Q: A tyrosine, with its broad ring and hydroxyl tip, sits on a helix at this site on a DsrE family protein. What does a 68-residue minibinder need to bind there?

The target is: MKVAYVISSDNSRKILRDMIIPQLEQGIHGAEVVGMFFVFDNTFMLLEGTEIGERLSALHEKTGMVLLACDQCAIEREIQDRLVSGAAIGCFPILYPTLGSAGAEQIITL

The starting binder is: SPPEEFAESFARNTMPIEYRMFVERHGLDEDDEESPEAFIEDMLDQMKDGVSPEELEIFRKAFEKAAS

Computed backbone of the complex, before any changes:
């Protein structure tokens, strides 16, 4: 099953760091993740030099998984120019055709 | 999954977040009954170049259902 995640809650960081990212790196995650969309304070996870951000960047290079930070959220936090390689800013409606072309079947909010 | 199921999943998971940001960005009232309609039209306008007219109608119905 191909899915995209919306990373929007206080618990999203722990779930990503401790479960999803390790599973993706080991090839044992139960779904193919075609994209991740980061909102609010979760956009800080895509900052260059962070453990989570650099691991996500490496997964992007390996799999083509889309990494998108909400443009409004990133700009308000003044990080839009300091995101990891492979991450971009934008809004979720523009991401939707890309996810559909990649064959995404579900959107899951964390 | 069918296009309808994906459109409904997209609407359920993104509209509460995107709608709040939309009303804030445009200086609208979140509780005004016209604000959800303006949001849906803006979303569909942004999507129209990437999907067929038939797909747009599926999304319109999904967005309207999620907004009700």
């Amino acid at each position: 099953m191909k899915v995209a995640y919306v990373i929007s809650s206080d618990n999203s960081r722990k779930i990503l760091r401790d479960m999803i990212i390790p599973q993706l790196e080991q090839g044992i995650h139960g779904a193919e993740v075609v994209g991740m969309f980061f909102v609010f304070d979760n956009t800080f996870m895509l900052l260059e030099g962070t453990e989570i951000g650099e691991r996500l960047s490496a997964l992007h290079e390996k799999t083509g998984m889309v990494l998108l930070a909400c443009d409004q959220c990133a700009i308000e936090r003044e990080i839009q120019d300091r995101l990891v390689s492979g991450a971009a800013i934008g809004c979720f409606p523009i991401l939707y055709p890309t996810l559909g072309s990649a064959g995404a079947e579900q959107i899951i909010t964390l | 999954s069918p296009p309808e199921e994906f459109a409904e999943s997209f609407a359920r998971n993104t509209m509460p977040i995107e709608y709040r940001m939309f009303v804030e960005r445009h200086g609208l009232d979140e509780d005004d009954e016209e604000s959800p309609e303006a949001f849906i039209e803006d979303m569909l306008d942004q999507m129209k170049d990437g999907v067929s007219p038939e797909e747009l109608e599926i999304f319109r119905k999904a967005f309207e259902k999620a907004a009700s």

A: Each design tests one change against the template, the best binder so far. All structures and shifts in binding are computed, and none is measured.

Q: What does changing the binder's asparagine 13 to serine do?

A: The starting binder has no reliable placement on the target, so the partners of Asn13, in helix 1, are unknown. The design ranks about the same and is not kept. Ser13 is modelled against target Ile107, hydrogen bonding to its backbone and to target Thr109, yet these contacts bring no clear gain.

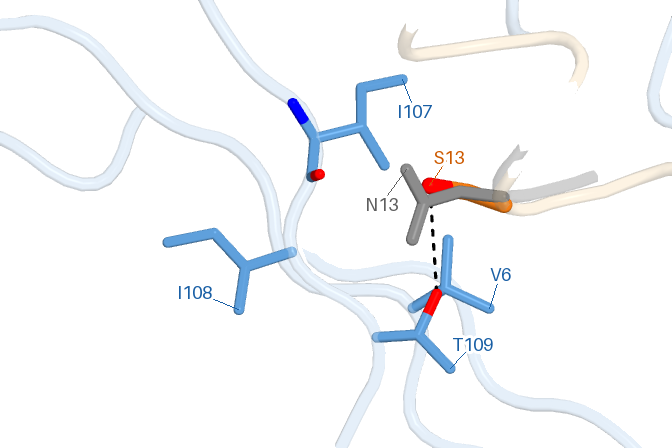
Asparagine 13 to serine, with the old side chain gray, the new one orange, and target Val6, Ile107, Ile108 and Thr109 blue. Only one of the repeated predictions is pictured each time, with dashes for its possible hydrogen bonds; the text counts only contacts that most of the models share.

Q: And serine 1 to asparagine?

A: Ser1 begins the chain in a loop, with no known partners. Predicted affinity is essentially unchanged, so the template stays. The binder's placement remains uncertain.

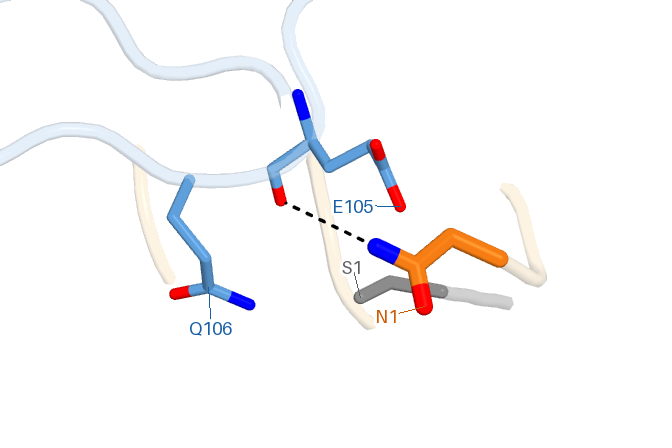
Serine 1 to asparagine, with target Glu105 and Gln106.

Q: How about methionine 21 to glutamine?

A: Met21 lies in helix 1, its contacts likewise undefined. The calculation has no real preference, and methionine stays. Gln21 only grazes target Cys70, Gln72 and Cys73, perhaps too lightly to matter.

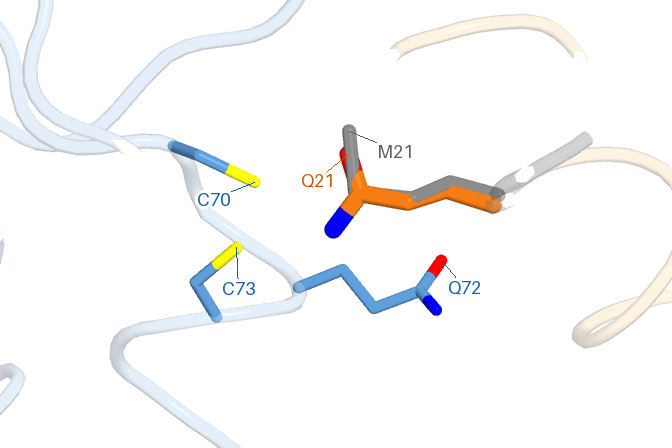
Methionine 21 to glutamine, with target Cys70, Gln72 and Cys73.

Q: What comes of phenylalanine 6 to histidine?

A: Phe6, also in helix 1, has no assignable contacts in this template. The design ranks lower. It has no dependable placement either, so the idea that this position prefers a more hydrophobic ring is only an inference.

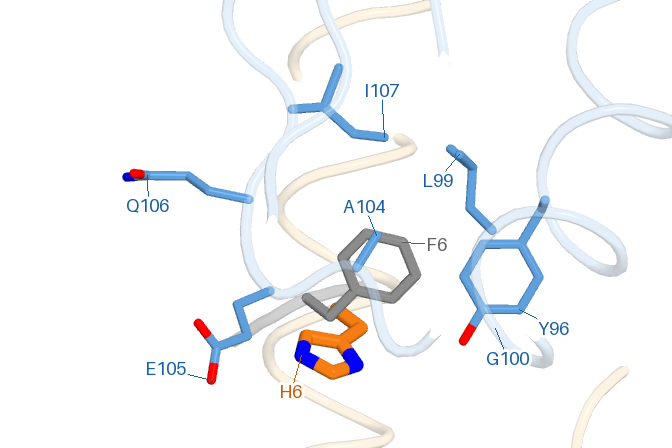
Phenylalanine 6 to histidine, with target residues including Tyr96, Leu99 and Ile107.

Q: What about asparagine 13 to tyrosine?

A: The partners of Asn13 are still unknown. Tyrosine is predicted to weaken binding. Its bulk may be hard to accommodate, but there is no trustworthy model of the complex to show this.

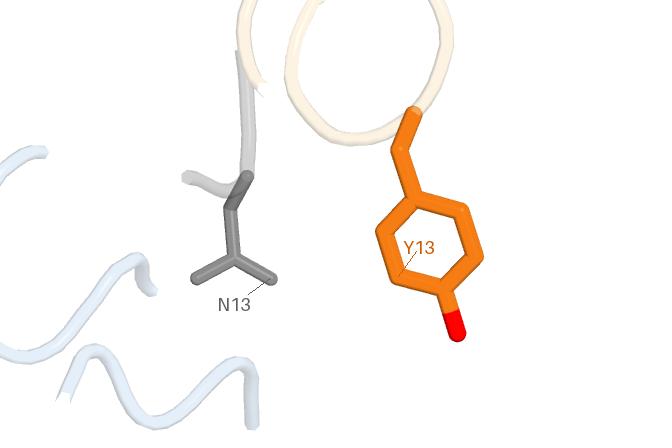
Asparagine 13 to tyrosine, with the old binder laid onto the new pose and no target residue near enough to draw.

Q: And phenylalanine 10 to methionine?

A: Phe10 is another helix 1 residue without established contacts. The design ranks about level with the template and is not adopted. Met10 rests against target Tyr96, Leu99 and Ile107, a plausible setting for a flexible hydrophobic chain.

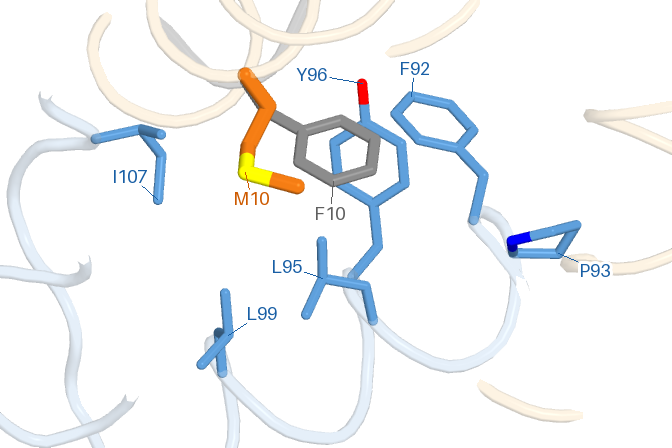
Phenylalanine 10 to methionine, with target residues including Phe92, Tyr96, Leu99 and Ile107.

Q: What happens with glycine 50 to histidine?

A: Gly50 sits in a loop, with no side chain and no known partner. This design ranks far higher and becomes the template. The binder now has a defined placement, with His50 against target Ile94. The ring may supply packing that glycine cannot, and replacing glycine may also stiffen the loop.

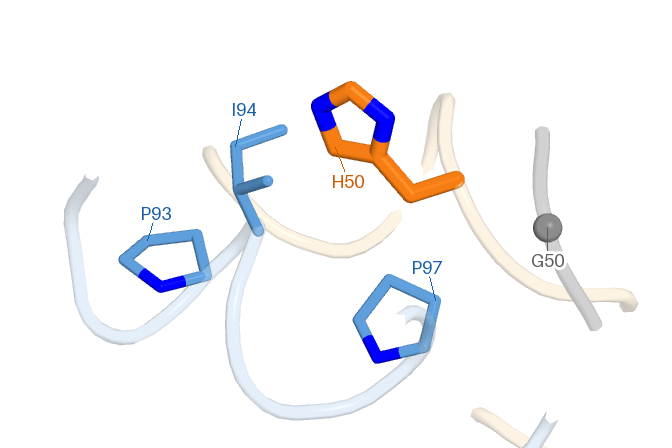
Glycine 50 to histidine, with target Pro93, Ile94 and Pro97.

Q: With His50 in place, what does asparagine 13 to leucine do?

A: In this template Asn13 lies against a target strand. It touches Ile107, hydrogen bonds to that residue's backbone, and bonds to Thr109 through both its own backbone and its side chain. With leucine, predicted affinity is far lower. The binder loses its defined placement, probably because leucine, though similar in size, lacks the amide that makes side-chain hydrogen bonds.

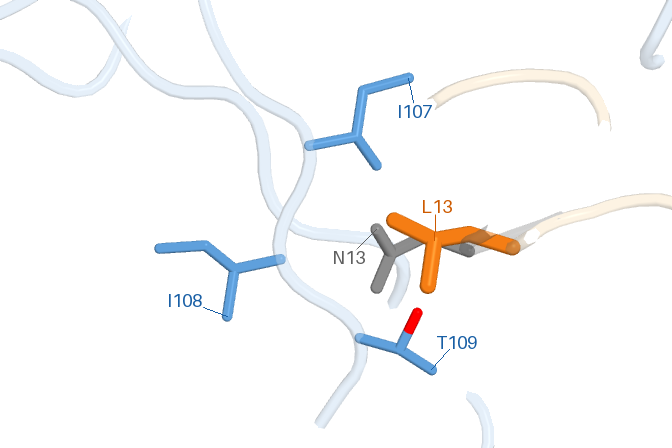
Asparagine 13 to leucine, with target Ile107, Ile108 and Thr109.

Q: And phenylalanine 10 to valine?

A: Phe10 now nestles among target Phe92, Leu95, Tyr96 and Ile107. The valine design is predicted to bind far worse. Val10 reaches Tyr96 and Ile107 but not the others, and binder Phe6 and Ala7 lose touch with Tyr96. A new hydrogen bond from binder Thr14 to Tyr96 apparently cannot make up for an underfilled hydrophobic patch.

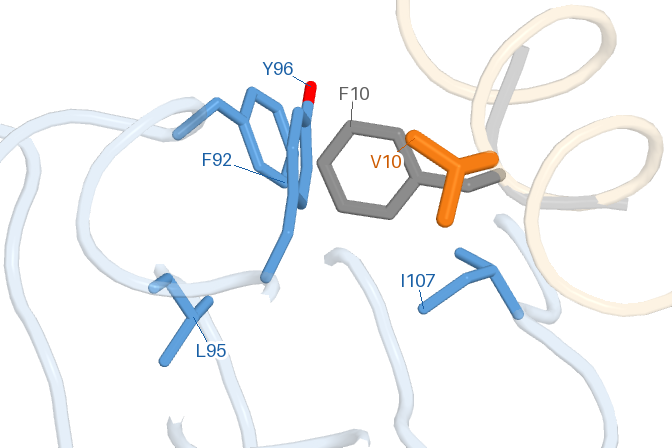
Phenylalanine 10 to valine, with target Phe92, Leu95, Tyr96 and Ile107.

Q: What about phenylalanine 10 to isoleucine?

A: This replaces the same ring on the same patch. The calculation strongly disfavors it, and no reliable placement emerges. Isoleucine and valine both branch near the backbone and reach less far, which may suit neither helix nor patch. The longer, unbranched methionine is tolerated, though on the earlier template.

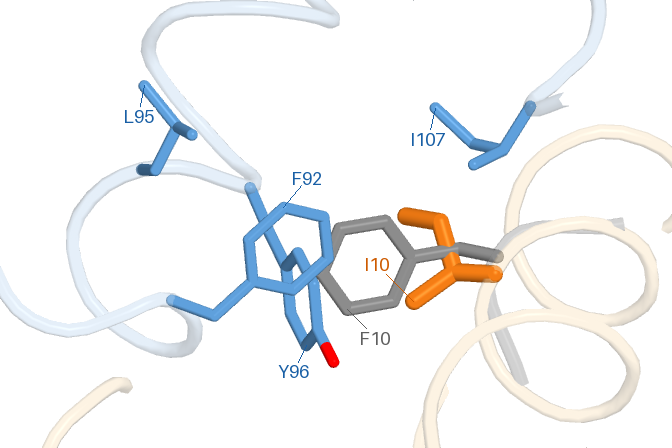
Phenylalanine 10 to isoleucine, with target Phe92, Leu95, Tyr96 and Ile107.

Q: How does phenylalanine 59 to histidine fare?

A: Phe59, in helix 3, leans on target Tyr96. The design ranks far lower. His59 still meets Tyr96, but binder Ala7 loses that residue and binder Met21 loses target Val39. A polar ring may sit poorly here and unsettle helix 1.

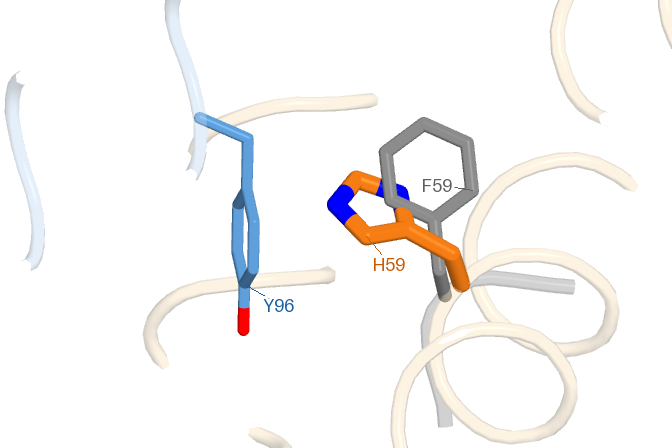
Phenylalanine 59 to histidine, with target Tyr96.

Q: And arginine 20 to glycine?

A: Arg20, in helix 1, lies against Phe40 in a target loop. The change is predicted to weaken binding. Gly20 makes no lasting contact, and binder Met21 slips off target Val39. Lost packing and a floppier helix are both plausible causes.

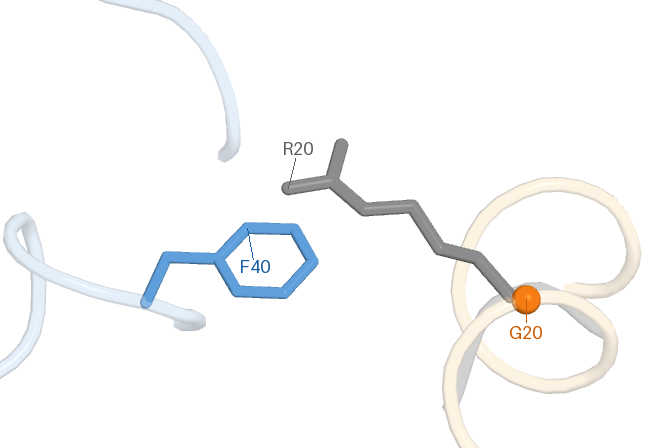
Arginine 20 to glycine, with target Phe40.

Q: What does asparagine 13 to threonine do?

A: Asn13 holds its hydrogen bonds to target Ile107 and Thr109. The threonine design is predicted to bind much worse. Thr13 touches Ile107 but forms none of those bonds, and binder Met21 again loses target Val39. Serine makes such bonds on the earlier template, so threonine's branching may be the obstacle rather than its hydroxyl.

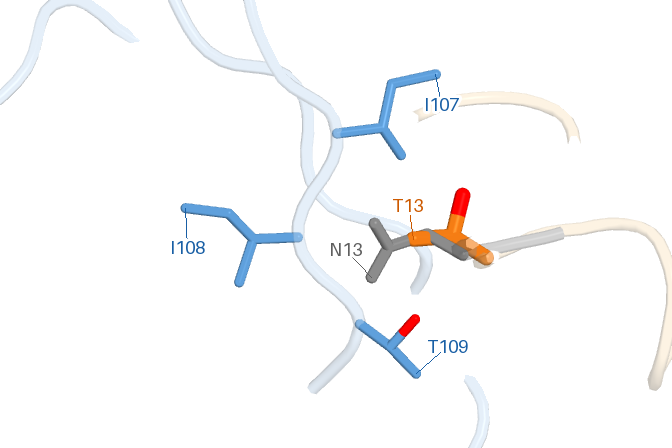
Asparagine 13 to threonine, with target Ile107, Ile108 and Thr109.

Q: And asparagine 13 to aspartate?

A: The amide facing target Ile107 and Thr109 becomes a carboxylate of nearly the same shape. Predicted affinity is much lower. Asp13 keeps only its backbone bond to Thr109. Binder Phe6 parts from target Leu99, binder Ala7 from target Tyr96, and binder Ser9 loses its hydrogen bond to target Gln106. The strand probably needs a hydrogen bond donor, which a carboxylate cannot provide.

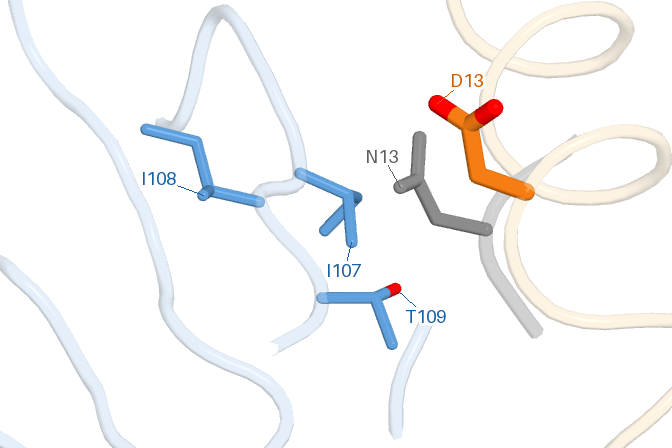
Asparagine 13 to aspartate, with target Ile107, Ile108 and Thr109.

Q: What about phenylalanine 59 to leucine?

A: The template's Phe59 rests on target Tyr96. Leucine is predicted to strengthen binding greatly, and it joins His50 in the new template. Leu59 keeps the Tyr96 contact, while binder Asn13 gains one with target Ile108. A smaller side chain that, unlike histidine, stays hydrophobic may let the binder settle more snugly.

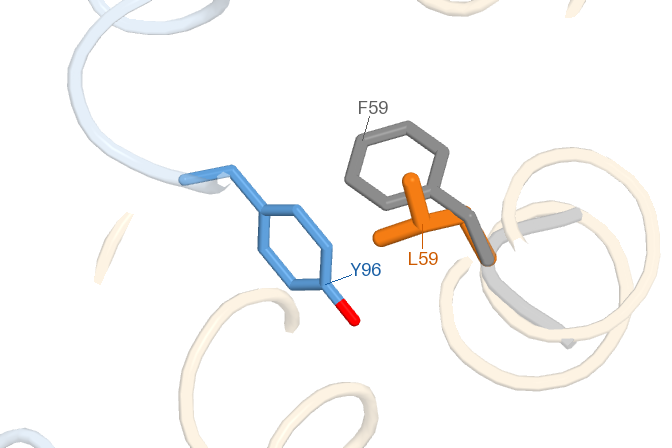
Phenylalanine 59 to leucine, with target Tyr96.

Q: How about alanine 66 to valine?

A: Ala66, late in helix 3, has no persistent contact with the target. The ranking hardly moves, and alanine stays. Val66 has none either, which probably explains the indifference.

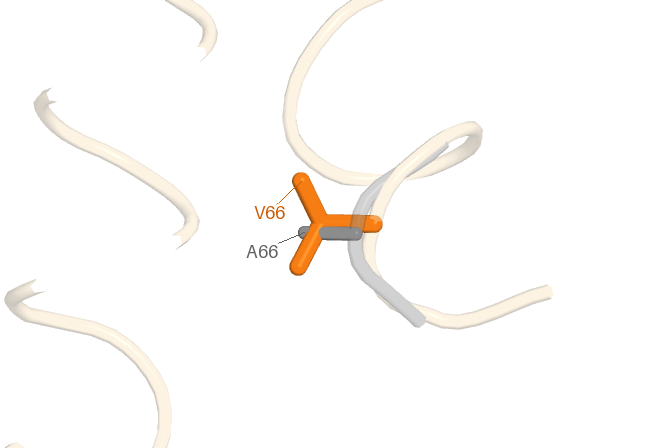
Alanine 66 to valine, with no target residue near enough to draw.

Q: What comes of glutamate 18 to methionine?

A: Glu18, in helix 1, touches target Phe92. The change is strongly disfavored by the calculation. Met18 reaches both Phe92 and target Pro93, and binder Gln46 also meets Pro93. However, binder Ser9 loses its hydrogen bond and packing with target Gln106, and binder Phe10 loses Phe92. The new contacts may come at the expense of more valuable ones.

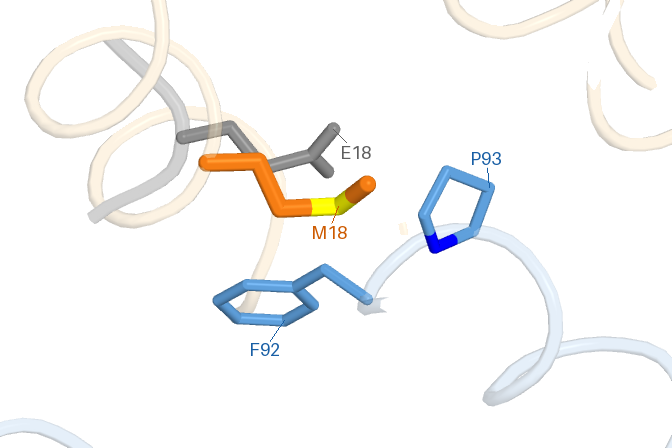
Glutamate 18 to methionine, with target Phe92 and Pro93.

Q: And glutamate 37 to arginine?

A: Glu37, in helix 2, has no regular partner on the target. The design ranks lower. Arg37 finds none either. Binder Met43 and Gln46 gain contact with target Pro93 while His50 loses it, and binder Asn13 and Met21 lose target Ile108 and Val39, respectively. Reversing the charge may shift the binder indirectly, but the contacts do not show how.

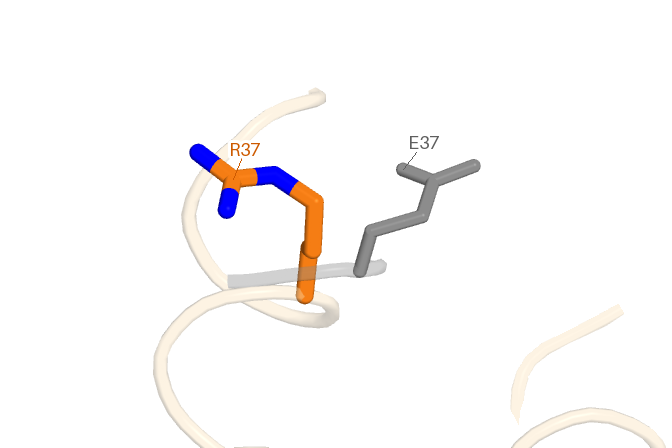
Glutamate 37 to arginine, with no target residue near enough to draw.

Q: Which design ranks highest overall?

A: It is the one combining glycine 50 to histidine with phenylalanine 59 to leucine. It ranks far higher than the start, and its interface is predicted with confidence.

Its sequence is: SPPEEFAESFARNTMPIEYRMFVERHGLDEDDEESPEAFIEDMLDQMKDHVSPEELEILRKAFEKAAS

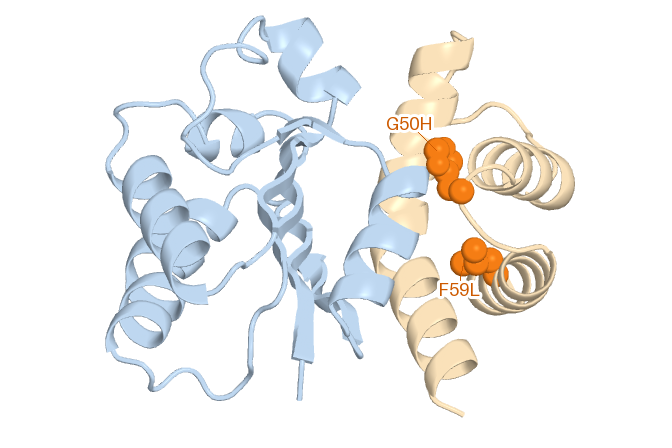
The whole final complex, with the target pale blue, the binder pale orange, and the changed side chains, His50 and Leu59, as orange spheres.

Q: What does this target want from a binder?

A: The predictions favor a helix that covers hydrophobic surface while hydrogen bonding to the neighboring strand. Binder Phe6 and Phe10 supply large nonpolar side chains around target Tyr96 and Ile107. Binder Ile17 and Met21 cover target Val39, Phe40 and Phe92, and the long chain of binder Arg20 also lies on Phe40. At position 13 they favor asparagine, a compact donor for target Ile107 and Thr109, with binder Ser9 bonding to target Gln106 alongside.

Beyond that helix, they favor histidine over glycine at binder position 50, against target Pro93 and Ile94. At 59 they favor leucine, which joins binder Met47 and Val51 around target Tyr96.

They disfavor short branched residues at 10, histidine at 6 or 59, glycine at 20, and tyrosine, leucine, threonine or aspartate at 13. They also disfavor methionine at 18 and arginine at 37, where new contacts with target Pro93 come with losses along helix 1.